Engineer: A phenylalanine flanked by proline and cysteine marks a loop on our target, a DUF3795 domain-containing protein from Actinomycetota.

The target sequence is MDTALTYEQILERLAPCGLDCERCVRYEKGRVRRQATELAQSLAGFENLAPRMAEHAPVLQSYEGFREVLDHLTQGGCSGCRAGGGLLPFCAARTCHAEKAVDYCFQCDEYPCERNSYPEPLHRGWRERNERMRTLGVERFYEESLESPRY

The starting minibinder, 92 residues long, is GKKELSEFDAFEIWAIVDKLYQKELKKYKKEKKKEFKENGSGLSDKEEDKLIEKEFMEKTKKKFIKLFHKLVDKFAKEGKSFKELEKIAENQ

Backbone model:
């Protein structure tokens, strides 16, 4: 936590469109999936004890529901747009970065474009992130983004 | 009341559309794999998959983008719930 990330390290965390995959619940290499997996492993067998403990700690009556959510978070499902994945099948940014030989949308000669077919709130978010990266540079933008929650 | 469409709401609506897309792709792929087996494609399974997925995307892209924008409008302008949007998508 004491070292600023390099441009190259940030490429592993931000999608070409500027979204933060590292903090996304769906990213296979993201912290949410990693932390959920570790916690699920640490809690192996706890489902046998939680009902008995609920007699003294009532919040544990919800353990079964909690475990269902936790197990869901271990699944991931998105390998990331830089690895040929991504969960938005119609989003051109999944492939444009490789075709245009850029790391981010703001670096493309055609930016801003309509190729990704975003509805207004997605288009606005995309523009805001990419304009901020253009203004601050990727490193400073990433540091700034961490001052707010991902969700 | 009216619902403001957040970026997260838009992603949820894309997930609804994607669910239908994957269902139809599965049916399309099954049909195309049968044709390849009968005619002999000369391609590996992975090569066949990539070809089929590319063809399906090109054939259906406009349809699913139109559906996506329709669902956005129903959410934002008519106040439809995500559950209602799923039913609308299924009834295409």
């Amino acid at each position: 936590m004491d070292t600023a990330l390099t441009y190259e390290q940030i490429l592993e965390r931000l999608a070409p469109c500027g979204l933060d995959c590292e903090r996304c619940v769906r990213y296979e290499k993201g912290r949410v999936r990693r932390q959920a997996t570790e916690l699920a492993q640490s809690l192996a067998g706890f489902e046998n004890l939680a009902p008995r403990m609920a007699e003294h700690a009532p919040v544990l009556q919800s353990y079964e529901g909690f475990r269902e959510v936790l197990d869901h978070l271990t699944q991931g499902g998105c390998s990331g747009c830089r690895a040929g994945g991504g969960l938005l099948p119609f989003c051109a940014a999944r492939t444009c970065h490789a075709e245009k030989a850029v790391d981010y949308c703001f670096q493309c000669d055609e930016y801003p474009c309509e190729r990704n077919s975003y509805p207004e709130p997605l288009h606005r978010g995309w523009r805001e992130r990419n304009e901020r990266m253009r203004t601050l540079g990727v490193e400073r933008f990433y540091e700034e983004s961490l001052e707010s929650p991902r969700y | 009341g009216k619902k403001e469409l957040s970026e997260f709401d838009a992603f949820e609506i894309w997930a609804i559309v994607d669910k239908l897309y994957q269902k139809e792709l599965k049916k399309y792929k099954k049909e195309k794999k049968k044709e390849f087996k009968e005619n002999g494609s000369g391609l590996s399974d992975k090569e066949e998959d990539k070809l089929i997925e590319k063809e399906f995307m090109e054939k259906t892209k406009k349809k699913f983008i139109k559906l996506f924008h329709k669902l956005v409008d129903k959410f934002a302008k008519e106040g439809k719930s995500f559950k209602e949007l799923e039913k609308i998508a299924e009834n295409q």

Analyst: That is target Phe90, in a largely hydrophobic site facing the binder's first two helices. Every structure and binding outcome here is computed, not measured.

Engineer: What is expected from replacing binder glutamate 7 to leucine and phenylalanine 68 to tyrosine?

Analyst: Binding is likely impaired, and no reliable pose emerges. Glu7 had touched target Leu122 and formed a salt bridge with target Arg129, while Phe68 lay against target Pro119. Either the lost charge or the added hydroxyl could be responsible.

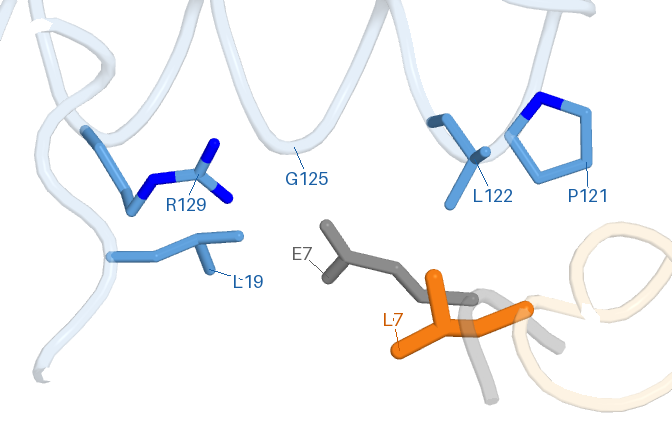
Glutamate 7 to leucine near target Leu122 and Arg129, with the old side chain gray, the new orange and target residues blue. Throughout, dashed lines are the polar contacts of just the one model drawn; the discussion ignores those that don't recur across predictions.

Engineer: How does the isoleucine 65 to leucine variant compare?

Analyst: It is predicted to bind much like the starting design, which remains the running best. On helix 2, leucine keeps the contact with target Phe90 and adds target Ser117. Either hydrophobic shape seems to serve.

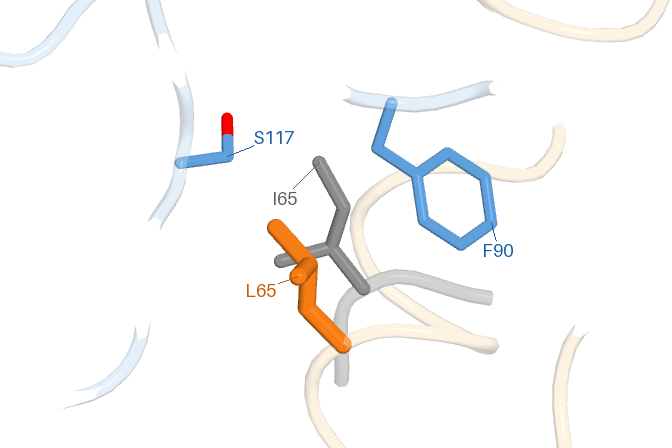
Isoleucine 65 to leucine beside target Phe90 and Ser117.

Engineer: Tighter or looser after leucine 5 to alanine and phenylalanine 11 to histidine?

Analyst: Tighter, by prediction, so both carry forward. Loop residue 5 trades packing on target Pro121 for a backbone hydrogen bond to target Arg124. On helix 1, His11 keeps target Leu122 but loses target Leu19 and Leu88. Binder His69 also gains a hydrogen bond to the backbone of target Ser117. This variant cannot separate the two replacements.

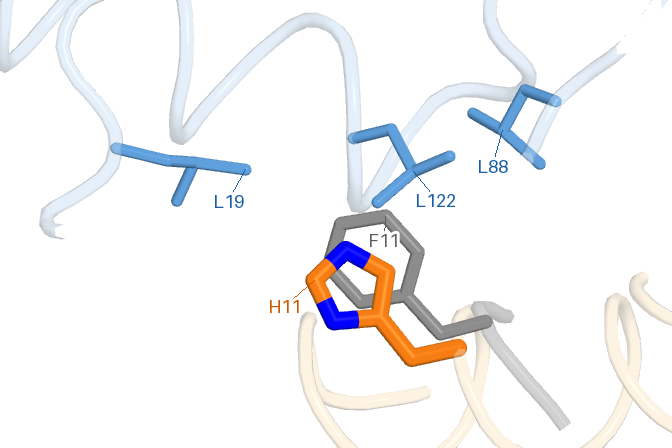
Phenylalanine 11 to histidine among target Leu19, Leu88 and Leu122.

Engineer: How would you categorise alanine 5 to asparagine with methionine 57 to isoleucine?

Analyst: Affinity-reducing, as modelled. Residue 5 loses its bond to target Arg124, residue 57 leaves target Pro89, and the pose shifts. Either loss could matter.

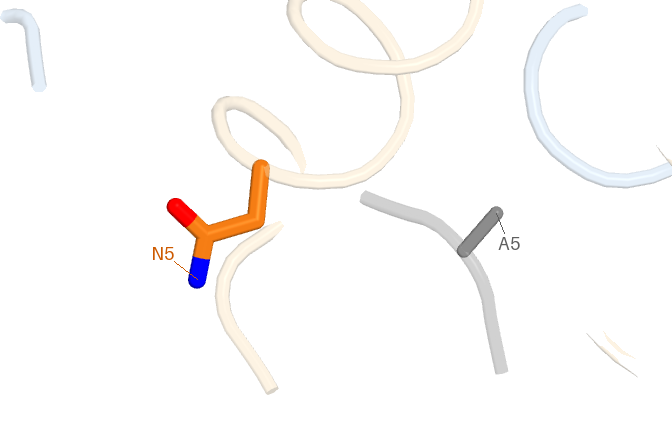
Alanine 5 to asparagine, with the old binder laid onto the new pose and no target residue close enough to draw.

Engineer: What is the forecast for glutamate 7 to lysine with histidine 69 to arginine?

Analyst: Likely impaired. The binder shifts, and Lys7 bonds to the backbone of target Pro149 in place of the salt bridge with target Arg129. Arg69 still touches target Pro119 but lacks the bond to target Ser117. Charge reversal near an arginine is a plausible cause, though not an isolated one.

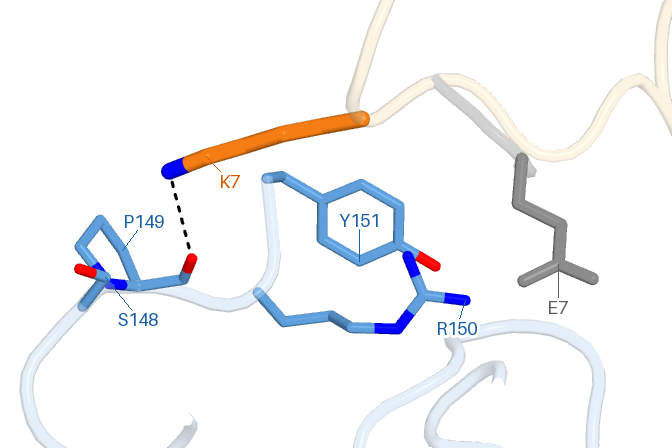
Glutamate 7 to lysine near target Pro149 and Arg150, with the old binder laid onto the new pose.

Engineer: How does alanine 10 to isoleucine fare?

Analyst: It is predicted to bind more weakly. Ile10 adds target Pro121 to alanine's contact with target Leu122, but binder Glu7 and Phe68 both lose that leucine. The bulkier side chain probably crowds out its neighbours.

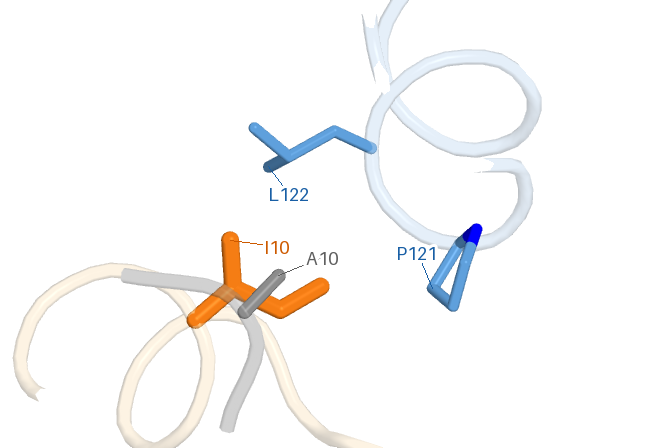
Alanine 10 to isoleucine against target Pro121 and Leu122.

Engineer: Tighter or looser with phenylalanine 64 to tryptophan?

Analyst: Tighter in the model, making this the running best. Phe64 only grazed target Phe90, and Trp64 has no lasting target contact, so direct packing doesn't explain it. The effect may be indirect: binder Lys61 now meets target Phe90, and binder Glu4 no longer sits near the like-charged target Glu120.

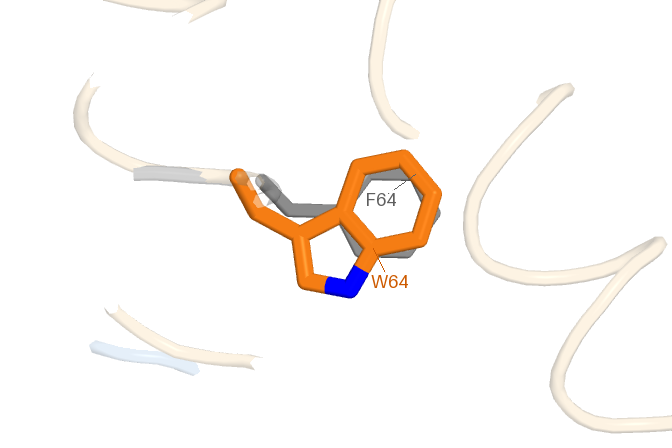
Phenylalanine 64 to tryptophan, with no target residue close enough to draw.

Engineer: Which category fits alanine 5 to glycine with phenylalanine 68 to leucine?

Analyst: Strongly affinity-reducing, by prediction. Ala5 had both touched target Pro121 and bonded to target Arg124; glycine does neither. Leu68 keeps target Phe90 and Pro119 but loses target Leu122. Both smaller residues give up contacts, so the cause could be shared.

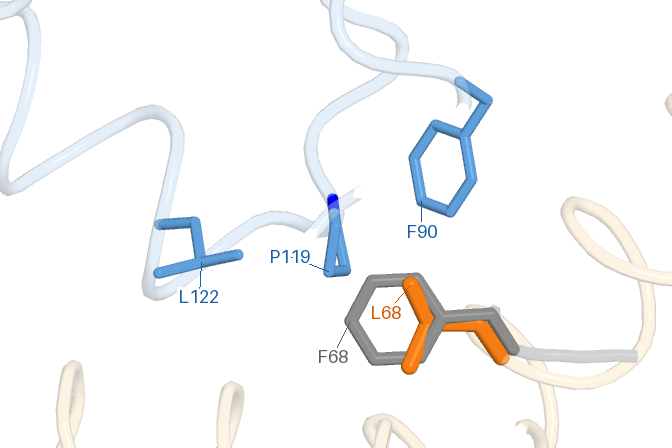
Phenylalanine 68 to leucine among target Phe90, Pro119 and Leu122.

Engineer: What is expected of lysine 83 to serine?

Analyst: Likely comparable binding, and Lys83 stays. Neither residue makes steady contact with the target from this spot on helix 3.

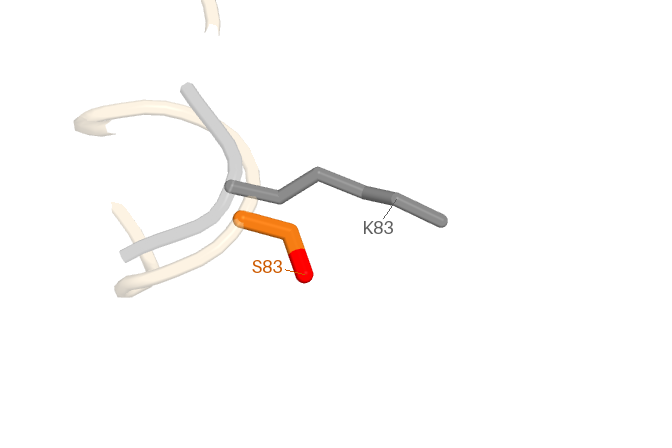
Lysine 83 to serine, with no target residue near enough to show.

Engineer: How does the isoleucine 65 to arginine variant compare?

Analyst: It is predicted to bind far more weakly. Arginine keeps target Ser117 but loses target Phe90, as does binder Lys61. Since leucine was tolerated, that ring seems to need a hydrophobic partner here.

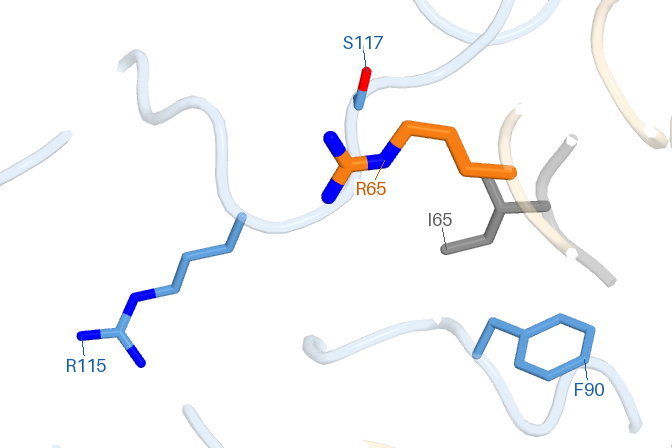
Isoleucine 65 to arginine near target Phe90, Arg115 and Ser117.

Engineer: Tighter or looser after serine 6 to leucine?

Analyst: Much looser, as computed. Serine only brushed target Pro121, whereas leucine packs against it and the pose shifts. Binder Ala5 loses its bond to target Arg124, and binder Trp14 its bond to the backbone of target Leu87. A greasy contact in this loop apparently pulls the binder out of position.

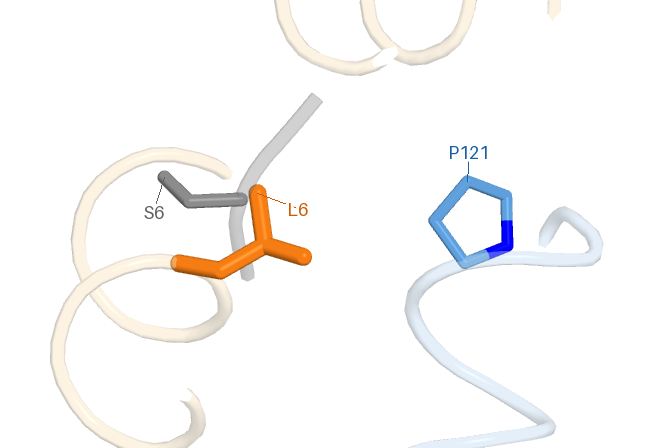
Serine 6 to leucine beside target Pro121.

Engineer: How would you classify phenylalanine 68 to leucine alone?

Analyst: Affinity-reducing, in the prediction. The ring spanned target Phe90, Pro119 and Leu122, but leucine reaches only the proline. Binder Trp14 repacks, and both it and Ala5 lose their hydrogen bonds. The broad ring probably ties these parts of the site together.

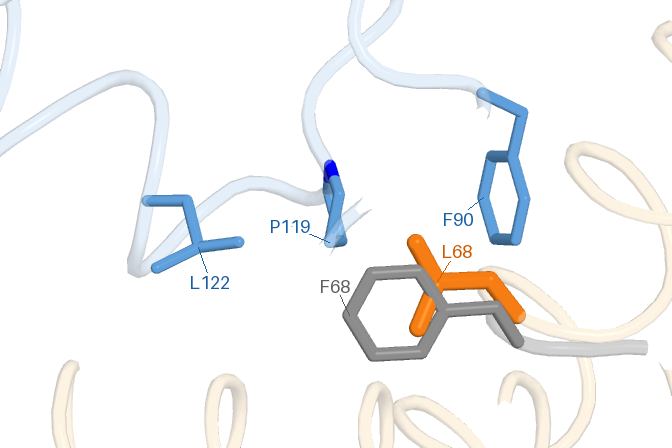
Phenylalanine 68 to leucine, shown with target Phe90, Pro119 and Leu122.

Engineer: What is the outlook for histidine 11 to phenylalanine, restoring the original residue?

Analyst: Likely improved, and it becomes the running best. Histidine touched only target Leu122, while phenylalanine also reaches target Leu19, Leu87 and Leu88. A nonpolar ring plausibly suits this leucine cluster better. That suggests the earlier paired gain came from Ala5, despite the histidine.

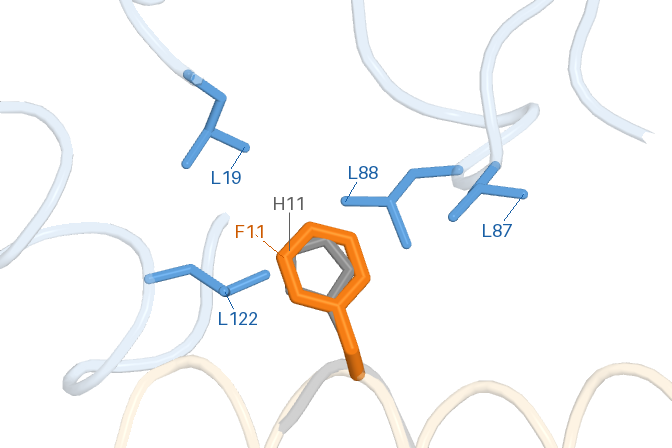
Histidine 11 to phenylalanine among target Leu19, Leu87, Leu88 and Leu122.

Engineer: How does alanine 10 to leucine with lysine 61 to methionine compare?

Analyst: It is predicted to bind far more weakly. Met61 keeps lysine's contact with target Phe90. Leu10 extends from target Leu122 to Pro121, while binder Ala5 loses target Pro121 and Arg124. Crowding would echo isoleucine at position 10, but methionine may contribute.

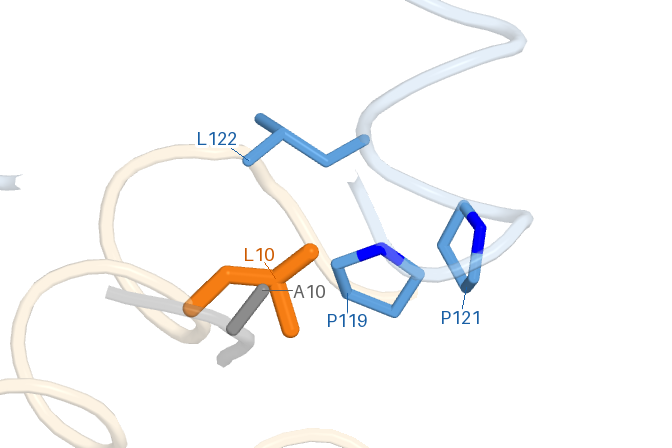
Alanine 10 to leucine near target Pro119, Pro121 and Leu122.

Engineer: Tighter or looser with alanine 5 to glycine alone?

Analyst: Looser, as modelled. The backbone bond to target Arg124 survives, but packing on target Pro121 goes, and binder Glu7 leaves target Gly125. Alanine's methyl group probably supplies a snug contact and limits the loop's flexibility.

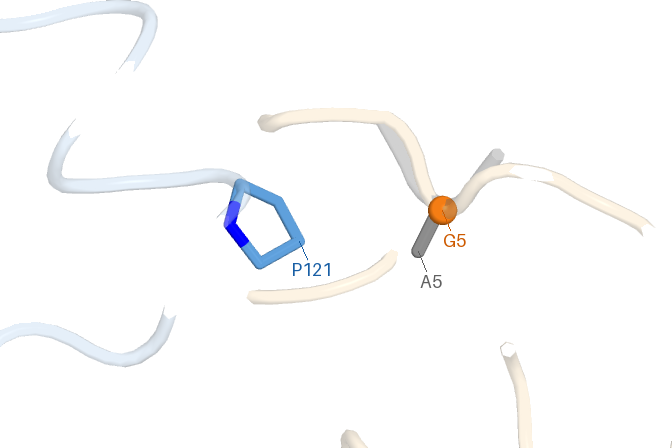
Alanine 5 to glycine beside target Pro121.

Engineer: Where does phenylalanine 8 to methionine fall?

Analyst: It is predicted to be affinity-neutral, so Phe8 stays. Both side chains rest on target Tyr151, suggesting that this helix 1 contact needs no aromatic ring.

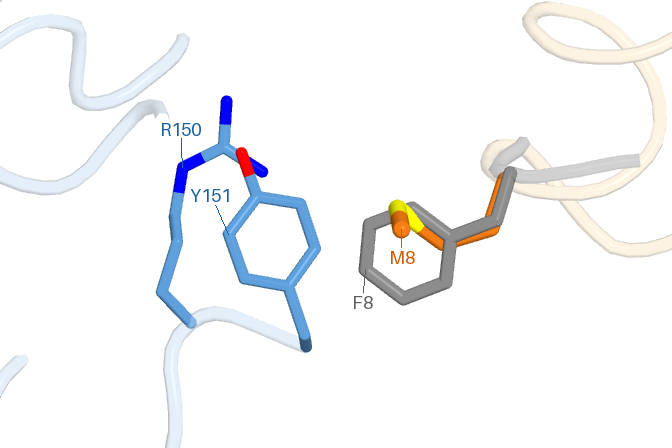
Phenylalanine 8 to methionine near target Arg150 and Tyr151.

Engineer: What is expected from serine 6 to aspartate with valine 72 to isoleucine?

Analyst: Likely comparable binding, and neither is kept. Asp6 skims target Pro121, as serine did, and also target Arg124. Ile72 matches valine's packing on target Pro119 and Pro121, so little changes at the interface.

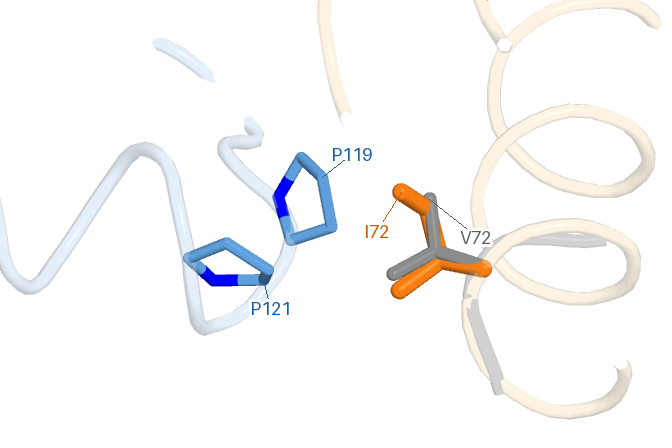
Valine 72 to isoleucine against target Pro119 and Pro121.

Engineer: How does the histidine 69 to glutamine variant compare?

Analyst: It is predicted to bind more weakly. Glutamine keeps target Pro119 but loses the bond to the backbone of target Ser117, as arginine did. Binder Ala5 also loses its bond to target Arg124. Histidine's ring may hold its donor at a more suitable angle.

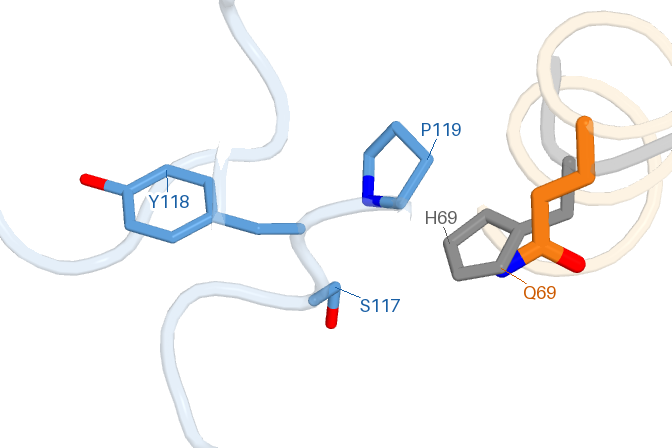
Histidine 69 to glutamine near target Ser117, Tyr118 and Pro119.

Engineer: Which design comes out best overall?

Analyst: The one carrying leucine 5 to alanine and phenylalanine 64 to tryptophan, with Phe11 restored. Its modelled interface is confident, and it is predicted to bind far better than the start.

Its sequence is GKKEASEFDAFEIWAIVDKLYQKELKKYKKEKKKEFKENGSGLSDKEEDKLIEKEFMEKTKKKWIKLFHKLVDKFAKEGKSFKELEKIAENQ

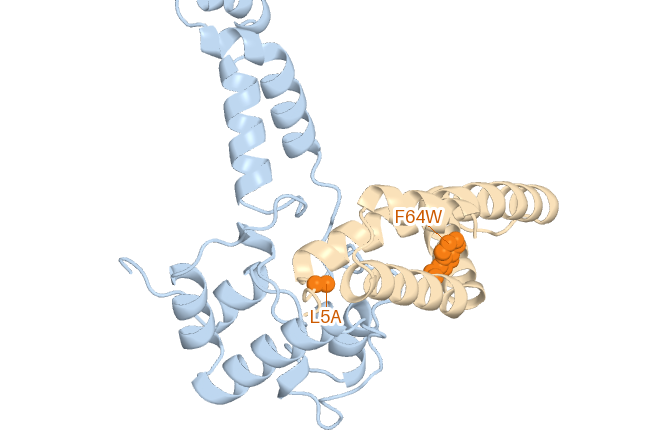
The final complex, with the target pale blue, the binder pale orange and side chains that differ from the start as orange spheres.

Engineer: What does this target want from a binder?

Analyst: The predictions favor a hydrophobic centre. Binder Phe11 fills the target's leucine cluster, Phe68 spans target Phe90, Pro119 and Leu122, and isoleucine or leucine at binder position 65 covers target Phe90. Binder Trp14 and Met57 also lie along that target loop, though neither is varied alone. Tryptophan is favored at binder position 64, apparently indirectly.

Around that centre, they favor alanine at binder positions 5 and 10, near target Pro121 and Leu122, and His69 for its bond to target Ser117. Binder Glu4 and Glu7 pair with target Arg124 and Arg129, although their individual worth is untested. They disfavor bulky hydrophobic side chains at binder positions 6 and 10, glycine at 5, histidine at 11, arginine at 65, leucine at 68 and glutamine at 69.